Tuning a minibinder against a bacterial protein

The starting design is an 87-residue minibinder that rests two of its helices against a bacterial protein of the carboxymuconolactone decarboxylase family. All structures and binding changes here are a computer model's predictions, not laboratory observations.

Target: MIERTPGGATEPLNIFTTLARHPALVRRWLPFGTVMLTGELPPRDRELLILRTGWHCRSAYEWGQHARIGLAAGLTQDEIDRVPAGPTAPGWAPFDAALLRAADELHADGCVSDQTWTVLAGRYDERQLIEVPMLVGQYHMMAFTLNSLGIQREPGVPDLPSRDS

Starting design: DDEELFTKEEIEEELIDWYRDNISDDDDDDDDDDDDDDIFLTSLVKYFFIYYFGLFSGGDDKKIMNKEEAKALLRFLRKFIRKVFNN

A model of the two together, with the target as the first chain:
């Protein structure tokens, strides 16, 4: 799969053009955000956490960008479509369900439960475990910002799924 | 027309060279031990590549964009950097 650019590399991402209006902030945020996207979590697992966070926060921008990135990271479209149904939907491997539960618990309770943590700790090392709540928190912060500033999706970026069944 | 393809690392290098020639002041202002500007520049390219191309760090040596795309990307990134550092 060679072509990933939905309008060519010349189109600016609206998040970048908006954040550039606060230069001091974006100079500090962008390196941190990059660490979160290139850290120790497998890219596929990271995108599950991000997509579930964007769903909870109702961020069309965050969802749409990460639906595209999630495919590149190894999620199938069927898996992406299943994220809104949550960890109890049929088809999730137990570890994937635990990732989705972690995002749910962080959103609802501000803490990953001991039961969910135990499943994650069965596979992840200490650095990866630290990244889980940090990543979910980062993408809550981004969703709050994107929603509050009204940052619009670029053309061709998928919309947030409806809640209907 | 044969298209020369460019890697992420080539874009990073070109952008850093441009920054040093056009934005960076080489006066004797004391730097930190870490060069925050280089960290910002490499982060910007990585973030853009993930968001536009879905490329994650992981040693993809393949060239991924043609010359026209690389010029357009560099033009955008240079404009963004001028706004962040000069305004």
């Amino acid at each position: 799969m060679i072509e990933r650019t939905p309008g060519g590399a010349t189109e600016p991402l609206n998040i970048f053009t908006t954040l550039a209006r606060h230069p001091a902030l974006v100079r500090r945020w962008l390196p941190f955000g990059t660490v979160m996207l290139t850290g120790e979590l497998p890219p596929r697992d990271r995108e599950l956490l991000i997509l579930r966070t964007g769903w909870h926060c109702r961020s069309a921008y965050e969802w749409g960008q990460h639906a595209r990135i999630g495919l590149a990271a190894g999620l199938t479209q069927d898996e992406i479509d299943r994220v809104p149904a949550g960890p109890t939907a049929p088809g999730w491997a137990p570890f994937d369900a635990a990732l989705l539960r972690a995002a749910d618990e962080l959103h609802a309770d501000g803490c990953v439960s001991d039961q969910t943590w135990t499943v994650l700790a069965g596979r992840y090392d200490e650095r990866q475990l630290i990244e889980v709540p940090m990543l979910v928190g980062q993408y809550h912060m981004m969703a709050f910002t994107l929603n509050s500033l009204g940052i619009q999706r670029e053309p061709g970026v998928p919309d947030l799924p409806s809640r209907d069944s | 027309d044969d298209e020369e393809l460019f890697t992420k690392e080539e874009i990073e290098e070109e952008l850093i060279d441009w920054y040093r020639d056009n934005i960076s002041d080489d006066d004797d202002d004391d730097d930190d031990d870490d060069d925050d500007d280089d960290i910002f520049l490499t982060s910007l390219v990585k973030y853009f590549f993930i968001y536009y191309f879905g490329l994650f760090s992981g040693g993809d040596d393949k060239k991924i964009m043609n010359k026209e795309e690389a010029k357009a990307l560099l033009r955008f990134l240079r404009k963004f950097i001028r706004k962040v550092f000069n305004n």

The binder's second helix makes most of the contacts. Its F40, S43, L44 and Y47 lie along the target helix carrying L30 and T34, Y51 reaches the target's H66 and I69, and D37 forms a salt bridge with target R27. From the third helix, F76, F80 and V84 cover the target from P12 to R27. Each mutant is made from the best design so far, the working design, and compared with it.

Where does the V84D, F85Y mutant stand in predicted binding?

Result: Behind the working design. V84 nestles against the target's P23, V26 and R27, whereas aspartate only grazes that patch. Y85 gains a hydrogen bond to target R27, but putting a charge on a largely nonpolar surface probably costs more.

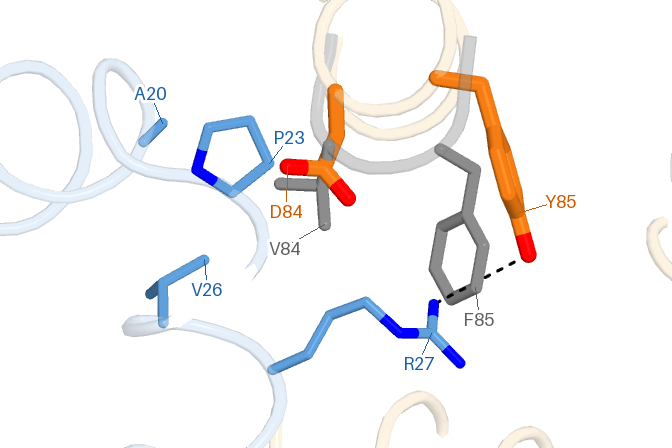
V84D and F85Y near target A20, P23, V26 and R27, with old side chains gray, new ones orange and target residues blue. The close-ups each come from a single predicted structure, whose polar contacts are dashed; some don't hold up in repeat predictions, and the text doesn't count them.

Is the Y47M, F76I mutant predicted to bind more strongly?

Result: Yes, and it becomes the working design. M47 touches the same target residues as tyrosine, including F16, W29 and L37, and its flexible chain may fit them more comfortably. I76 extends its contact from target P12 to T10 and E11, while binder K79 gains a hydrogen bond to the T10 backbone. Either mutation could be responsible.

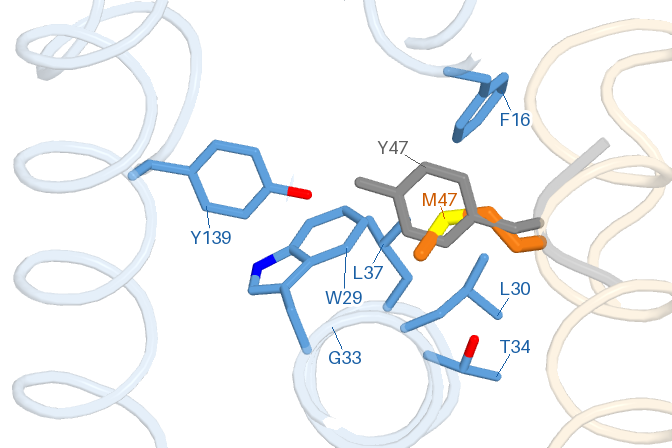
Y47M among target F16, W29, L30, G33, T34 and L37.

If we make F49Y, L55Y and F85Y, do we lose predicted affinity?

Result: No, we gain it, and all three carry forward. L55 has no steady contact, but Y55 settles among the target's L37, P43, R46, I69 and A73 and hydrogen bonds to E47, taking over some ground from binder F56. Y85 adds a hydrogen bond to target R27. Position 49 has no lasting contact either way, so the other two are likelier contributors.

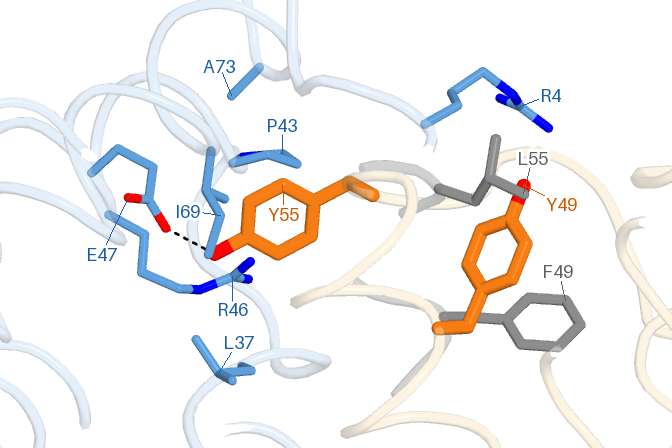
L55Y and F49Y, with target L37, P43, R46, E47, I69 and A73.

Is the combination D26K, Y52R, F56E predicted to harm or help the complex?

Result: Neither, so the working design stays. R52 gives up tyrosine's hydrogen bonds to the target backbone at E11 and L13, E56 loses contact with target T38, and position 26 remains outside the interface. A new hydrogen bond from binder Y51 to target Y139 may compensate.

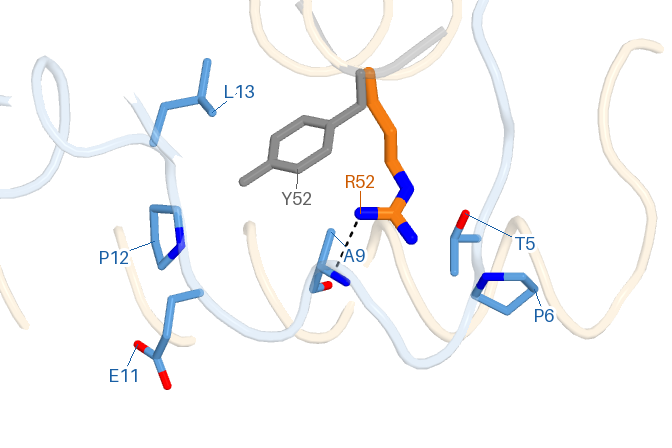
Y52R near target P6, A9, E11 and L13.

How does the D37N, F40M, M47W mutant bind in the model?

Result: Far more weakly than the working design. Neutral N37 loses the salt bridge to target R27, and M40 no longer reaches target L30. W47 makes new hydrogen bonds to the target's L30 backbone and T34, but its bulk may crowd the site, since binder S43 loses its backbone hydrogen bond to T34. All three could contribute.

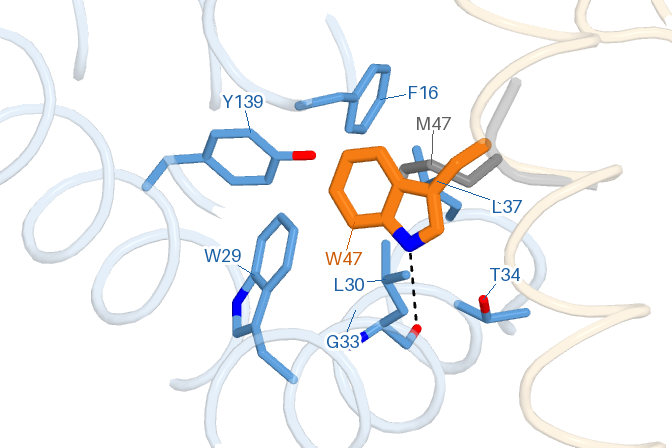
M47W among target F16, W29, L30, T34 and L37.

Do the predictions give a reason to prioritize D17K with A72Q?

Result: No particular reason, as computed binding is about the same. Binder position 17 has no steady target contact with either charge. Q72 trades alanine's contact with target P6 for a hydrogen bond to the A9 backbone, apparently an even exchange.

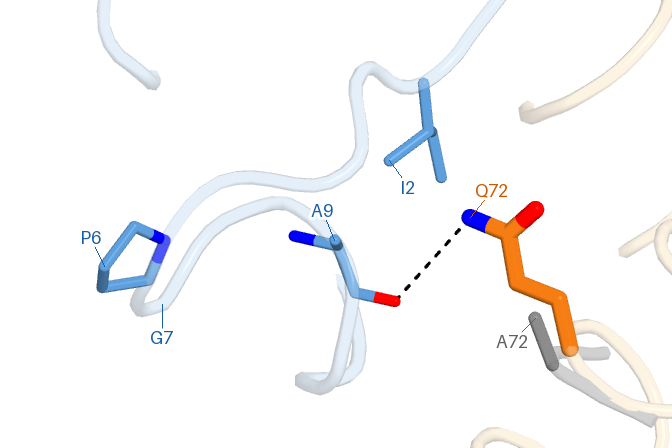
A72Q near target P6, G7 and A9.

Where does the model place the Y55F, K79A mutant?

Result: Behind the working design. Without the hydroxyl, F55 loses the hydrogen bond to target E47 and keeps only P43 as a partner. A79 loses lysine's salt bridge to target E11 and its hydrogen bond to the T10 backbone. Polar links disappear at both sites, so the cost cannot be assigned to one.

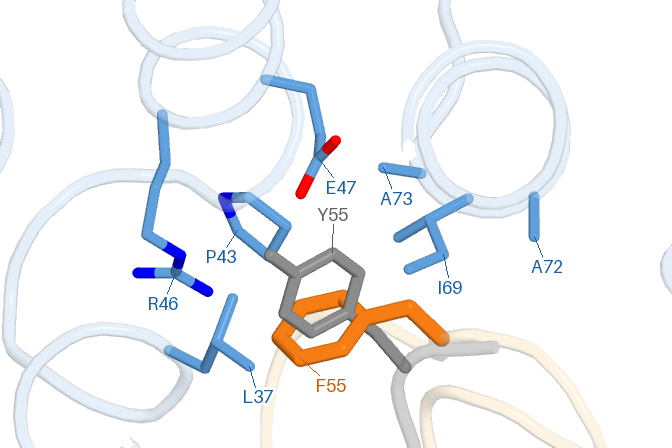
Y55F beside target L37, P43, R46, E47 and I69.

Is the F48Q, A72K mutant expected to bind more strongly?

Result: No, it appears to bind more weakly. F48 lies against the target's P12 and F16, while polar Q48 keeps only F16. K72 finds no steady partner, and binder E69 loses its salt bridge to target R4. Removing a ring from a nonpolar patch is a plausible part of the cost.

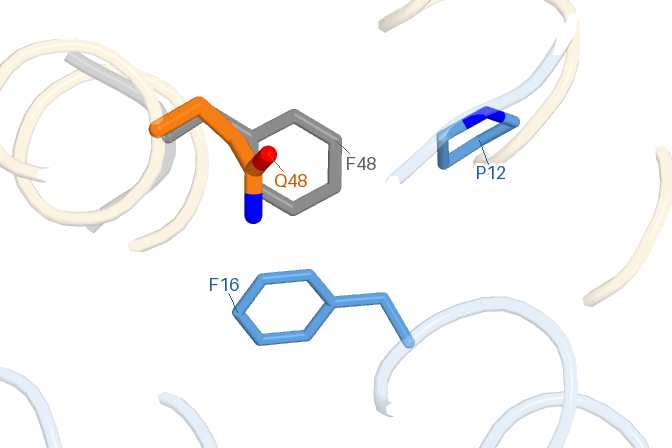
F48Q beside target P12 and F16.

Do F56E and A72Q cost us predicted affinity?

Result: No, it is roughly kept, and the working design stands. E56 leaves target T38, and Q72 again hydrogen bonds to the target's A9 backbone. Both mutations have now appeared in two neutral mutants, suggesting tolerant positions.

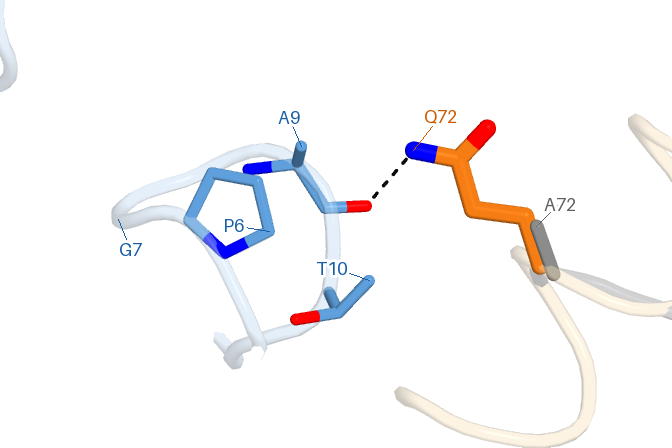
A72Q near target P6, A9 and T10.

In the model, is the combination L44D, I50W, F80L harmful or helpful?

Result: Very harmful, and the binder shifts on the target. D44 leaves target L30 for a salt bridge with R27, while binder D37 loses its own. W50 touches target T34 instead of L37 and I69, and the smaller L80 loses the target's A20, V26 and L30. Changing charge and shape at three nonpolar contacts probably unseats the helices.

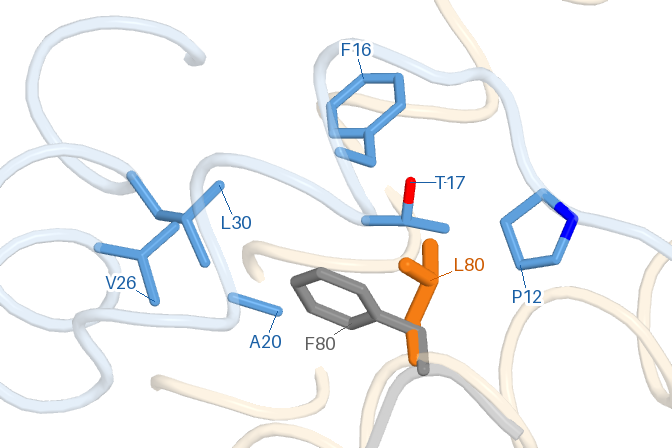
F80L with target P12, F16, T17, A20, V26 and L30.

How does predicted binding of the L44M, Y52R, Y85F mutant compare?

Result: It about matches the working design, which stays. M44 keeps the contact with target L30. R52 hydrogen bonds to the target's A9 backbone in place of tyrosine's links to E11 and L13, and binder Y51 again bonds to target Y139. F85 still touches target R27 but loses its hydrogen bond, so gains and losses may cancel.

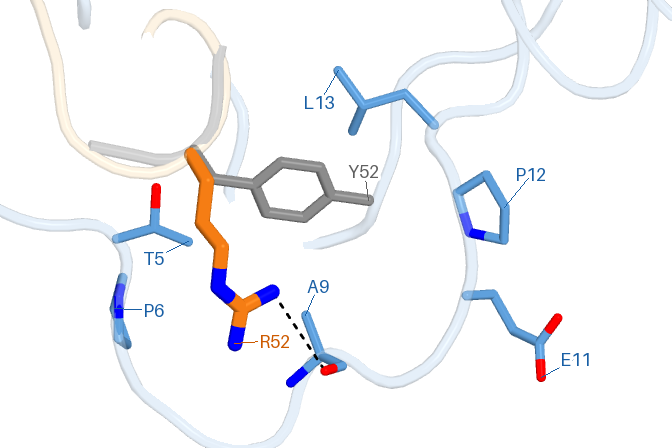
Y52R beside target P6, A9, E11 and L13.

Should we prioritize L44W with M47Y?

Result: No, predicted binding falls. W44 reaches the target's R27 as well as L30, and Y47 has the same partners as methionine. However, binder F40 and S43 lose target L30, and binder I39 loses target P31. Two larger side chains may be propping the helix away from the surface.

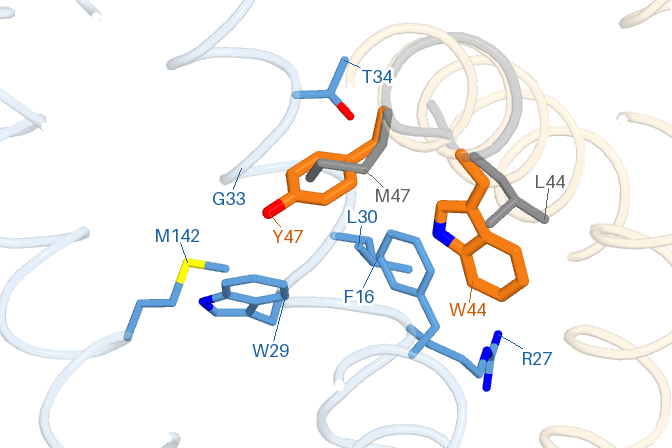
M47Y and L44W against target F16, R27, W29, L30 and T34.

Where does the F48K, Y52G, E69M mutant stand in the predictions?

Result: Behind the working design. K48 hydrogen bonds to the target backbone at G8 and E11 but abandons P12 and F16. G52 loses tyrosine's packing and hydrogen bonds, and glycine also tends to destabilize helices. M69 cannot keep the salt bridge to target R4. The new bonds apparently do not cover these losses.

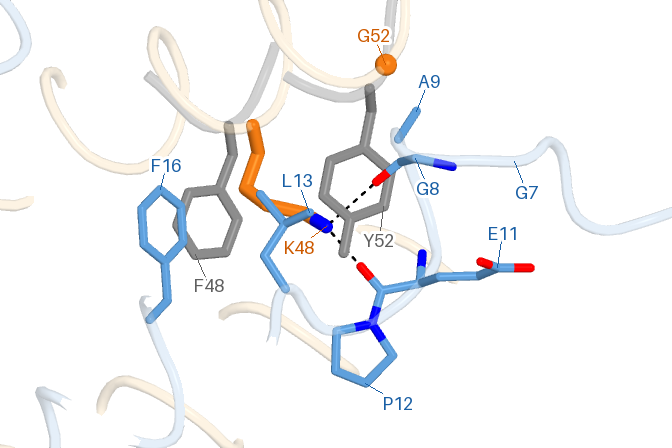
Y52G and F48K near target G8, A9, E11, P12, L13 and F16.

Is the A72W, V84I mutant predicted to bind more strongly?

Result: No, it appears comparable and is not kept. W72 retains target P6 and adds a hydrogen bond to the A9 backbone, so there seems to be room here. I84 loses target R27 but still covers A20, P23 and V26, as suits another branched nonpolar residue.

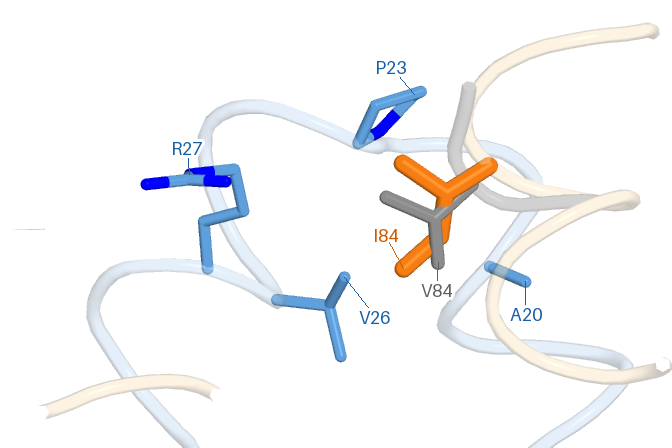
V84I against target A20, P23, V26 and R27.

If we make G54S and Y55V, does computed affinity fall?

Result: No, it holds about level, and the working design is unchanged. S54, like glycine, only brushes target A72. V55 gives up most of tyrosine's site, including the hydrogen bond to target E47, and rests against R68 and I69. New contacts from binder Y52 and F56 to the target's N-terminal stretch may compensate. Tyrosine is evidently not indispensable at 55.

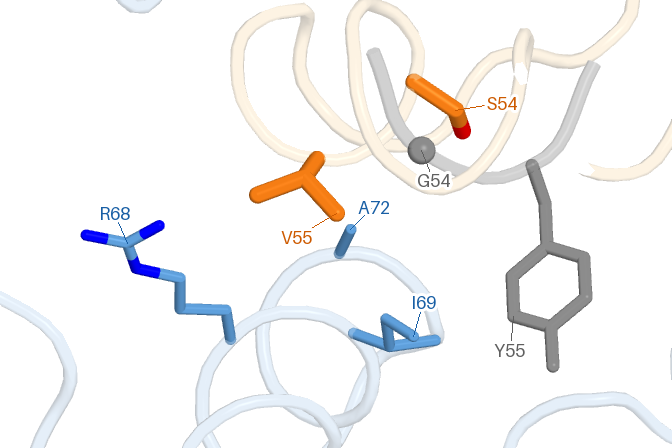
Y55V and G54S near target R68, I69 and A72, with the old binder overlaid on the new pose.

Is L44A with Y52R expected to be harmful or helpful?

Result: Helpful, and this becomes the working design. A44 still touches target L30, R52 hydrogen bonds to the target's A9 backbone, and binder Y51 gains contact with target H66 and a hydrogen bond to Y139. Similar changes accompany Y52R in the neutral mutants, so contacts alone do not explain the gain. Alanine may let the helix sit more easily, though it is never tested alone.

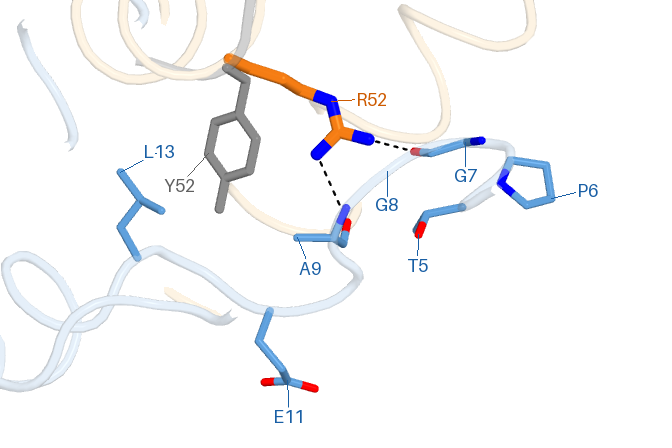
Y52R with target P6, G8, A9, E11 and L13.

How does the F40Y, G54I mutant bind in the model?

Result: Far more weakly than the working design. Y40 keeps the target's R27 and L30, and I54 gains the target's I69 and A72. Yet binder A44 loses target L30, and Y51 loses its hydrogen bond to target Y139. The added hydroxyl may fit poorly, or a branched residue may strain the loop where glycine sat.

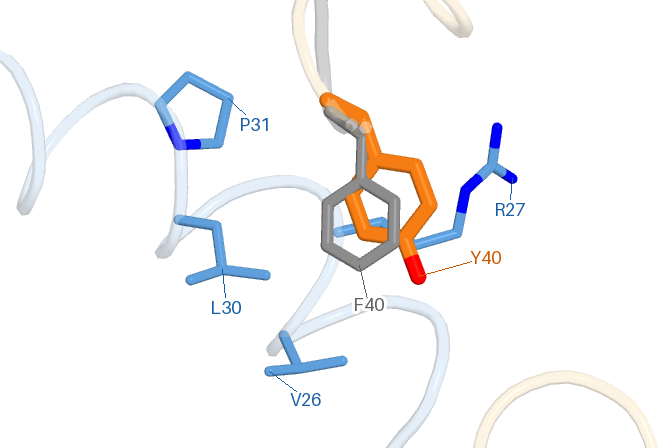
F40Y beside target V26, R27, L30 and P31.

The best design overall is the mutant that adds L44A and Y52R to the earlier Y47M, F76I, F49Y, L55Y and F85Y. It is predicted to bind far better than the start, with a confidently modelled interface.

Final design: DDEELFTKEEIEEELIDWYRDNISDDDDDDDDDDDDDDIFLTSAVKMFYIYRFGYFSGGDDKKIMNKEEAKALLRILRKFIRKVYNN

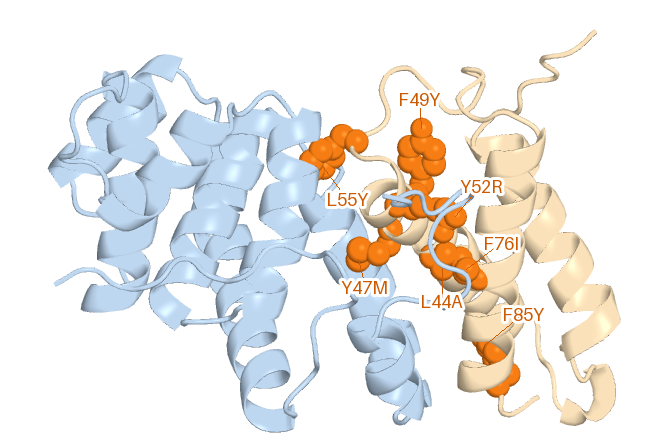
The final complex, with the target pale blue, the binder pale orange and side chains that differ from the start as orange spheres.

The predictions favor a nonpolar center that is filled without crowding. On the binder, that means a small residue at 44 against target L30, methionine at 47 against target F16, W29 and L37, phenylalanine at 40, 48 and 80, and branched nonpolar residues at 50, 76 and 84. Y51 stays throughout, reaching the target's H66 and Y139.

Around that center, the favored design pairs binder D37 and Y85 with target R27, K79 with target E11, R52 with the target's A9 backbone and Y55 with target E47, although 52, 55 and 85 can vary in some combinations. Binder positions 17, 26, 56 and 72 look fairly tolerant.

The model disfavors mutants with polar or charged residues at 48, aspartate at 44 or 84, tryptophan at 44, 47 or 50, or F40Y together with G54I. Because mutations come in groups, these are leanings rather than single-residue rules. Repeatedly, a new hydrogen bond fails to rescue predicted binding when the nonpolar fit is disturbed.